# Designing a minibinder against a FecR domain-containing protein

Our target is a FecR domain-containing protein from Comamonadaceae.

Target sequence: MKLPLHHHPRWPGFLASILILVPLTTWSQAAQPAIGYVKTVTGMAWVISGELRARAEPGVAVLLGSQLRTEAQASMGVTFKDNTVMSFGPDTELTVDEFVYAPAQGQLGLGARLAKGTLNYVSGVIAKLKPDAVSVKTPTGIIGVRGTHFVAWVEEPK

Starting binder: DDYFEIYLKNLKTKKSLTVSFDDPKGTRLLGASVRLTSDGDIYLYLAYRDKNGKIKFERYYIR

Here is the predicted structure of the unmutated complex.
């Protein structure tokens, strides 16, 4: 006759629950360093960095991968850490997806994507030292520039 | 330094264009504008002042 196992303590299941409660280290991701700052705004504009959606105002930080957006009748100017200046007219969407500014180590890069609208681009130090490291991509073309400023306009589909 | 160079690549046709404005003759670039159409055409408009002070315009395109 087998002894009843029901009088055994249920302690082993409690120990397994303790193992489940071991916390995984959750890393609080530190704020990314700014690559630039909003300098001017007219009308409604936004700096969108992941889940953070900030109304653009002078002094708002721009991060790597931030989407810069202007609504109708709006404009925004941004100065980057290398002194590149980008100004946006109405209905503009631009993302800076590459910004590497370490001139002492020869590490230089600026990549932007202009999805729509208008860009007034004034070259900073990256473009002056390594013009091949600067590009502006659009839905239909790539723009590379050395040494000056230009205006780009992406027409919206009709 | 009055040197200007712009590279344009049409992603639809894979064609590219490089325009250089390097002027020992005393001309000055006044502006460069790129228009990217929804049909995939790319236009480049240059405005410059020549050595005689006259305003000149040039248009380039890639289809």
């Amino acid at each position: 006759m087998k002894l009843p196992l029901h009088h055994h303590p249920r302690w082993p299941g409690f120990l397994a629950s303790i193992l489940i409660l071991v916390p995984l280290t959750t890393w609080s991701q530190a704020a990314q360093p700014a690559i630039g700052y909003v300098k001017t705004v007219t009308g409604m504009a936004w700096v969108i960095s992941g889940e953070l959606r900030a109304r653009a105002e002078p002094g708002v930080a721009v991060l790597l991968g931030s989407q810069l957006r202007t609504e109708a009748q709006a404009s925004m100017g941004v100065t980057f850490k290398d002194n590149t200046v980008m100004s946006f007219g109405p209905d503009t969407e631009l993302t800076v997806d590459e910004f590497v500014y370490a001139p002492a180590q020869g590490q230089l890069g600026l990549g932007a994507r202009l999805a729509k609208g208008t860009l007034n681009y004034v070259s900073g130090v990256i473009a002056k030292l390594k013009p091949d490291a600067v590009s502006v991509k659009t839905p239909t073309g790539i723009i590379g520039v050395r040494g000056t400023h230009f205006v780009a306009w992406v027409e919206e589909p009709k | 330094d009055d040197y200007f160079e712009i590279y344009l690549k049409n992603l639809k046709t894979k064609k590219s264009l490089t325009v250089s404005f390097d002027d020992p003759k005393g001309t000055r670039l006044l502006g460069a504008s790129v228009r990217l159409t929804s049909d995939g055409d790319i236009y480049l408009y240059l405005a410059y002042r020549d050595k005689n002070g006259k305003i000149k315009f040039e248009r380039y395109y890639i289809r």

Nobody has made or tested these binders, so every structure and outcome we discuss is computed.

## The binder's first and third strands

We begin with K9Y+K14N+L36F, whose predicted affinity comes out about even with the starting design. Binder Tyr9 adds side-chain contact with target Ile142, while position 14 has no steady contact before or after. The binder's Phe36 keeps the leucine's contacts and also reaches target Ile143. We carry none of these forward.

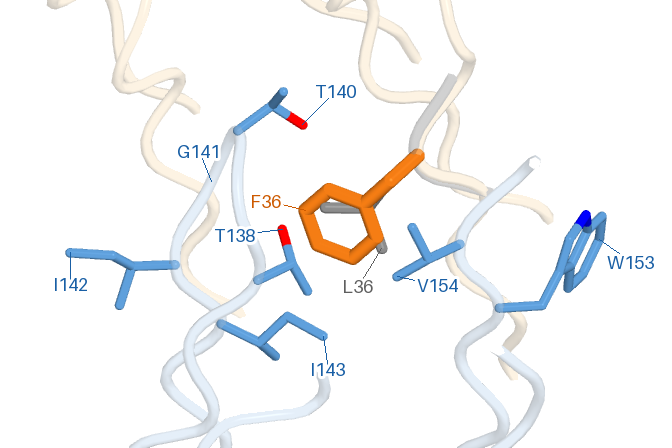
L36F near target Thr138, Ile143 and Val154, with the old side chain gray, the new one orange and target residues blue. Here and below, any dashes link polar atoms that lie close in one sampled model; only those that persist from model to model count as bonds in the text.

Take K9Y alone, and the prediction is again equivalent. Lysine and tyrosine make the same backbone hydrogen bond to target Ile142, and laying a ring against that residue brings no evident benefit. Lysine stays.

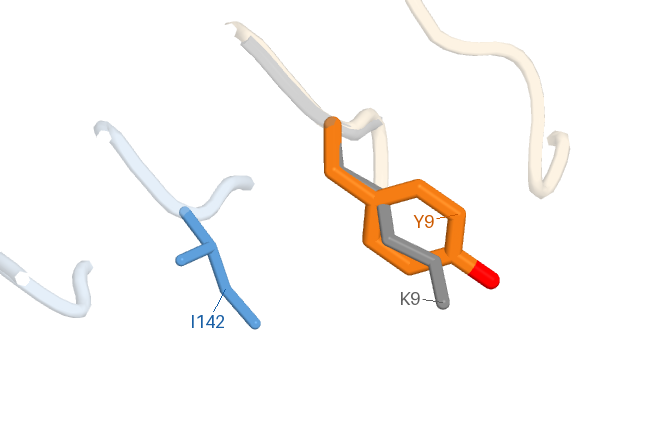
K9Y beside target Ile142.

With only L36F in place, modelled binding is about the same. Like leucine, phenylalanine rests against target Thr138, Gly141 and Val154, and it adds Ile143. This patch seems to accept either hydrophobic side chain, so the starting sequence remains the working design.

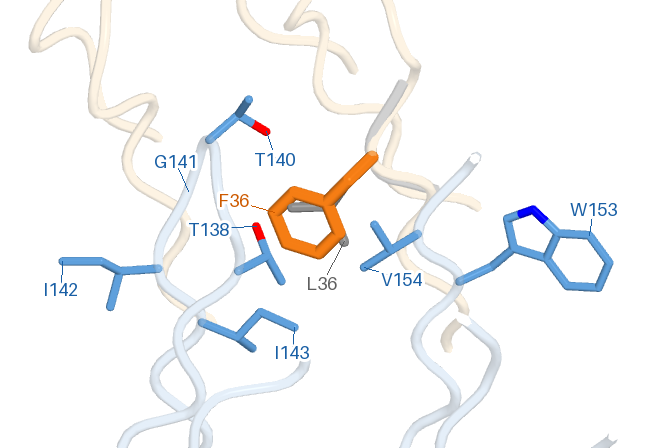
L36F among target Thr138, Gly141, Ile143 and Val154.

The predicted affinity of Y3A+R35A+L36A falls behind the working design. Binder position 3 now only grazes target Arg146, position 35 loses its salt bridge to target Glu155, and position 36 lets go of Thr138 and Gly141. The backbone bonds at 36 survive, suggesting that side chains matter too, though we cannot apportion the loss.

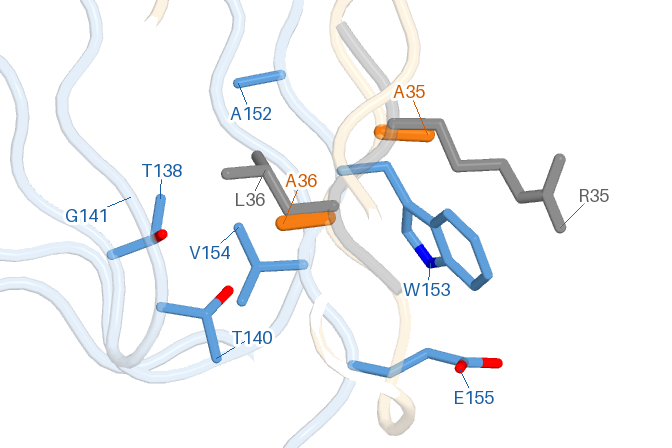
L36A and R35A opposite target Thr138, Trp153, Val154 and Glu155.

## Around target Thr140 and the neighboring strands

Our next candidate, N10H, is predicted to bind better. Where the binder's asparagine only brushed target Thr140, histidine lies against it. Binder Leu36 and Ile42 also gain contact with Thr140, although Leu36 leaves Gly141. The flat ring plausibly helps the binder close around this target loop. This becomes the working design.

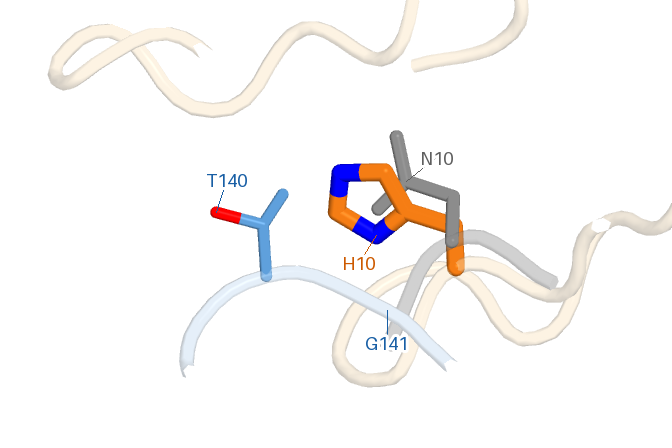
N10H beside target Thr140 and Gly141.

With V34H+S38R+I42V, predicted binding is far weaker, and no reliable bound arrangement emerges. In the working design, binder Val34 sits against target Ile143 and Ala152, Ser38 against Pro157, and Ile42 against Thr140. A larger, polar histidine may fit poorly in valine's hydrophobic spot, but any of these replacements could be responsible.

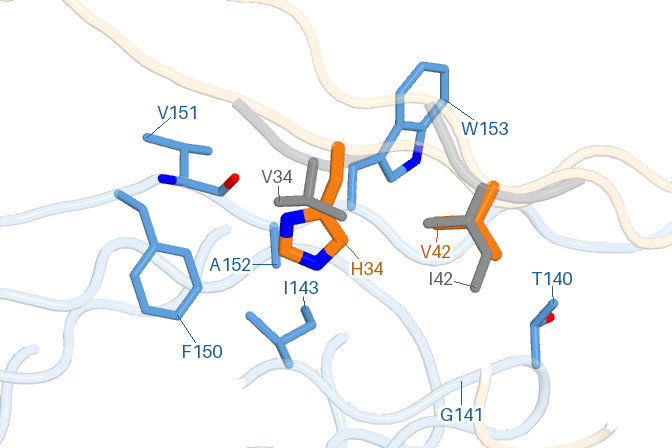
V34H and I42V laid onto the earlier design's pose, near target Thr140, Ile143 and Ala152.

For G31E, computed affinity comes out level. The binder's glycine has no steady target contact, and glutamate only skims target His149, apparently too lightly to matter. We keep glycine.

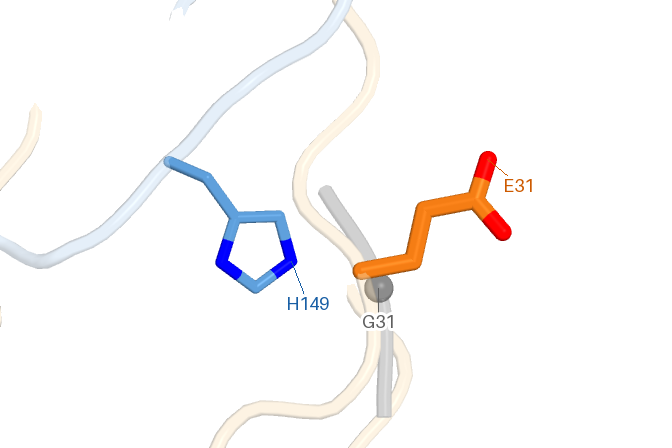
G31E near target His149.

## Along the target's strand from Thr140 to Thr148

Now consider Y3F+F4L+Y7H, which the prediction places ahead of the working design. Binder Phe3, lacking tyrosine's hydroxyl, keeps contact with target Arg146 and adds both contact with Gly147 and a backbone hydrogen bond to Thr148. Binder Leu4 settles against Gly147, where phenylalanine made only glancing contacts.

Meanwhile, binder His7 retains the backbone bond to target Gly144 without tyrosine's packing, and binder Ile6 loosens from target Ile143. A better seated end of the strand may explain the gain. All three replacements enter the working design.

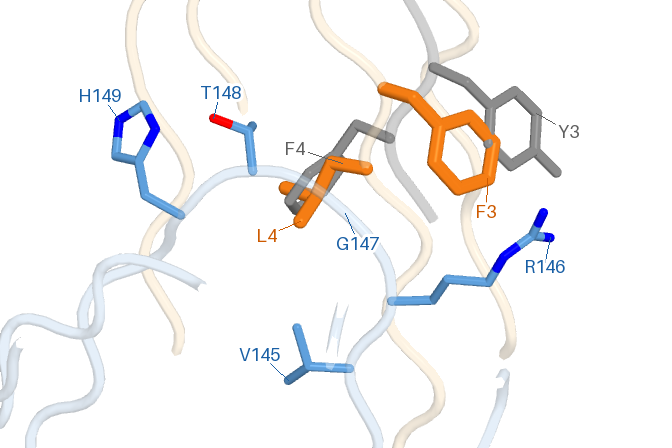
F4L and Y3F along target Val145 through His149.

With E5M+L11F+L36Y, modelled binding is much weaker, and the complex is too uncertain to read. Before the change, binder Glu5 pairs with the backbone of target Arg146, while the binder's Leu11 and Leu36 both meet target Thr140. Larger rings at both leucine positions might crowd that loop, but we cannot single out a cause.

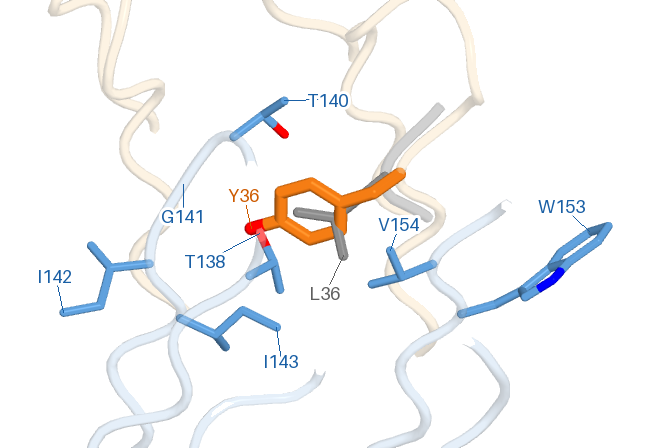
L36Y near target Thr138, Thr140 and Val154.

The expected affinity of H7Y comes out even. Tyrosine regains its packing against target Gly144, and the backbone bond is there with either residue. We keep histidine, and infer that the earlier gain comes from Y3F, F4L or both.

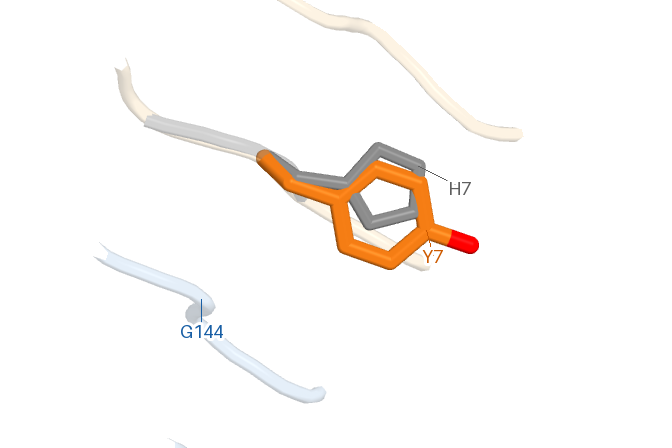
H7Y beside target Gly144.

For E5P, the prediction is far worse. The binder's backbone hydrogen bond to target Arg146 disappears, as we might expect, since proline has no amide hydrogen to donate. Binder Phe3 also loses its hold on target Arg146 and Thr148, and Leu4 leaves Gly147. One interruption in strand pairing seems to loosen this whole end.

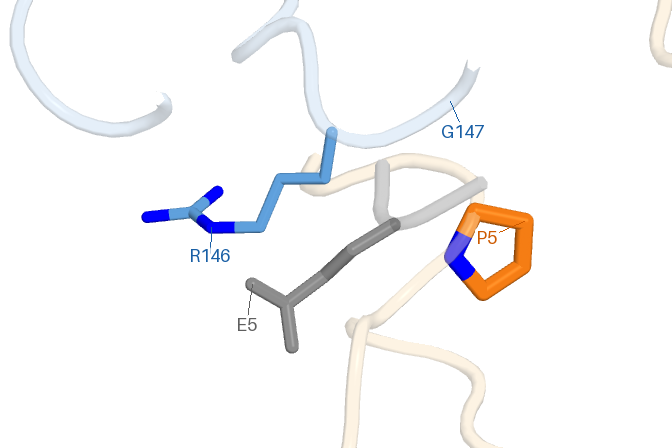
E5P near target Arg146 and Gly147.

## Opposite the target's strand from His149 to Val154

With K9Y+A32D+D41G, computed binding is much weaker. Binder Tyr9 again meets target Ile142, and position 41 only grazes target Thr140 either way. Binder Asp32 keeps alanine's backbone bond to target Val151 but brings a charge against hydrophobic Phe150. The binder's Phe3 loses its bond to target Thr148, and Leu4 comes away from Gly147.

Since K9Y was neutral earlier, suspicion falls on that poorly placed charge, or on glycine destabilizing the binder's fourth strand.

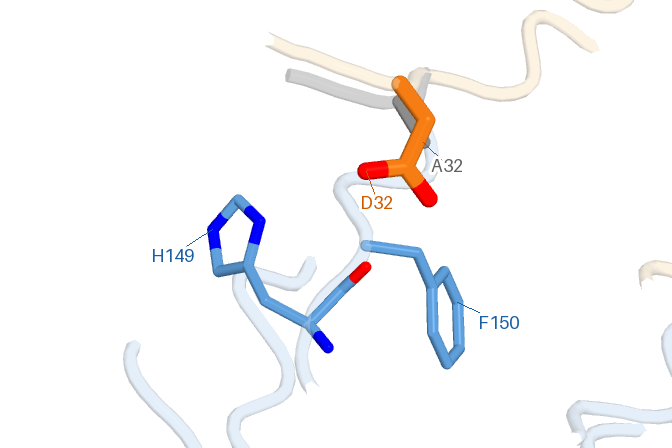
A32D beside target His149 and Phe150.

The predicted affinity of S33Y+L36N+T37N comes out behind. Binder Tyr33 gains packing with target Val151, Asn36 hydrogen-bonds to target Thr138 and Thr140, and binder Asp39 forms a salt bridge with target Lys158. But binder Asn37 largely gives up threonine's contact with target Glu155, and the binder's Phe3, Leu4 and His10 all lose contacts. New polar bonds, which must compete with water, apparently fail to repay those losses.

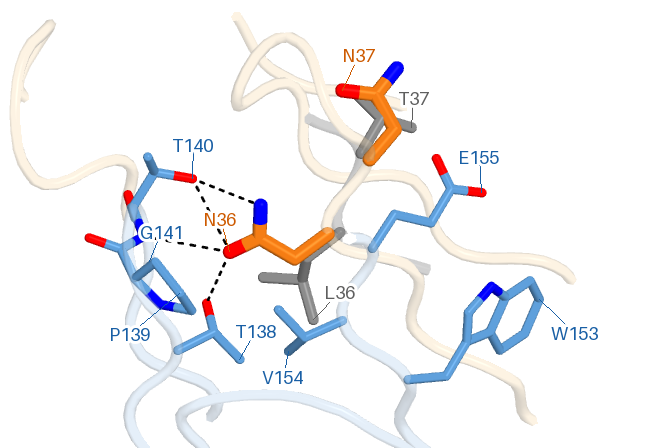
L36N and T37N near target Thr138, Thr140, Val154 and Glu155.

## The hydrophobic contacts between the strands

Next comes K9F+L36Y+G40H, predicted to be far worse and yielding no dependable pose. In the working design, binder Lys9 pairs with target Ile142, Leu36 rests on Thr138, Thr140 and Val154, and Gly40 skims Thr140. Both candidates carrying L36Y fare badly, though phenylalanine was tolerated in the starting design. Tyrosine's hydroxyl may be hard to accommodate, but we never see that replacement alone.

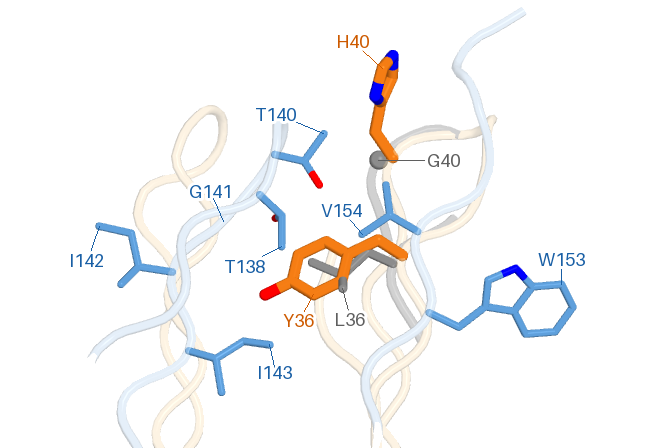
L36Y and G40H near target Thr138, Thr140 and Val154.

With L8T in place, predicted binding is far weaker. The binder's leucine lies against target Ile143, whereas the shorter, more polar threonine only brushes Ile142 and Ile143. New contacts, from binder Glu5 to target Arg146 and binder Ser33 to target Val151, do not compensate. Because this replacement comes alone, it argues strongly for hydrophobic bulk here.

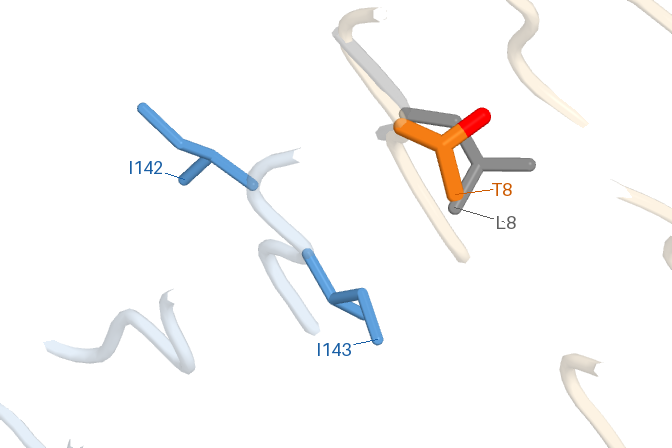
L8T beside target Ile142 and Ile143.

For F3R+L8A+L36P, modelled affinity falls far behind, with no trustworthy complex to inspect. Arginine would put a positive charge where binder Phe3 meets target Arg146. Alanine would shorten the side chain that covers target Ile143, and proline would disrupt backbone pairing with target Trp153 and Glu155. Each is a plausible liability.

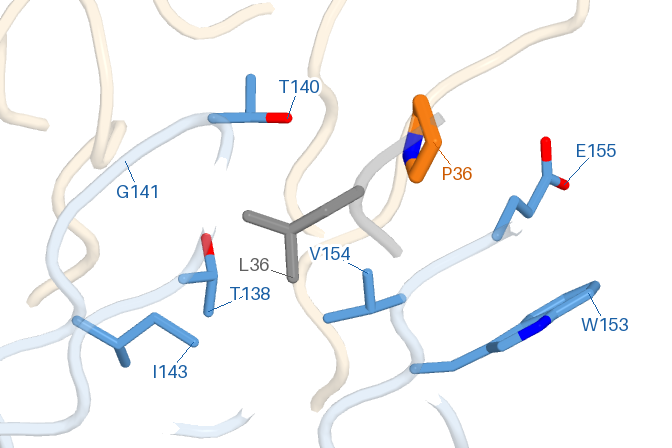
L36P laid onto the earlier design's pose, near target Thr138, Trp153, Val154 and Glu155.

The candidate I6Y+A32W+S38R is predicted to be much worse, and its placement is also unresolved. In the working design, binder Ile6 lightly touches target Ile143, Gly144 and Phe150, Ala32 pairs with Val151, and Ser38 meets Pro157. The new rings might collide near Phe150, although S38R also appeared in an earlier poor candidate.

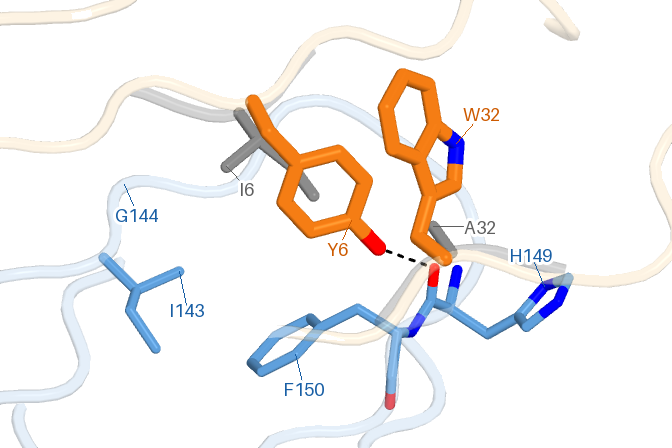
A32W and I6Y near target Ile143, Gly144, His149 and Phe150.

## The whole interface

The best design overall carries Y3F+F4L+Y7H+N10H. It is predicted to bind better than the start, and its interface is modelled with confidence.

Final binder: DDFLEIHLKHLKTKKSLTVSFDDPKGTRLLGASVRLTSDGDIYLYLAYRDKNGKIKFERYYIR

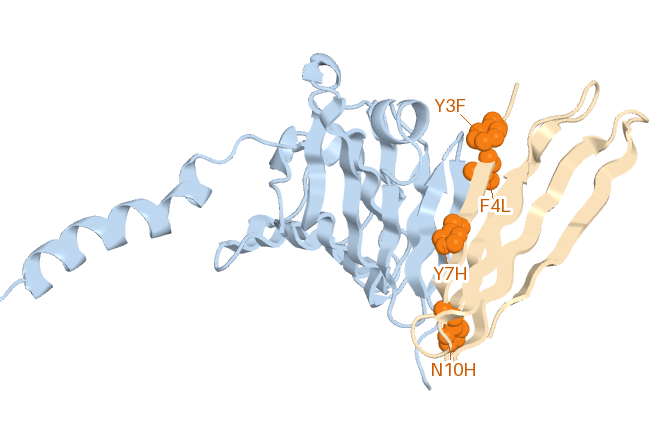
The final complex, with the target pale blue, the binder pale orange and side chains that differ from the start as orange spheres.

So what does this target want? The predictions favor backbone pairing along two stretches: binder positions 3, 5, 7, 9 and 11 with target Thr140 through Thr148, and binder positions 32, 34 and 36 with target Val151 through Glu155.

Among the binder's side chains, they most clearly favor leucine at 8 against target Ile143 and histidine at 10 against Thr140. They also favor Phe3 and Leu4 together near target Gly147. Less directly, they support keeping hydrophobic Leu11 and Val34, leucine or phenylalanine at 36, a small residue at 32, and Arg35 facing target Glu155. Binder positions 7, 9 and 31 tolerate the single replacements tried.

The predictions argue against proline in the paired strands and a short polar residue at 8. More tentatively, since these come only in combinations, they disfavor charge or bulk at 32, tyrosine at 36 and arginine at 38. Added contacts alone are no guarantee of predicted improvement, so preserve the pairing and the hydrophobic packing first.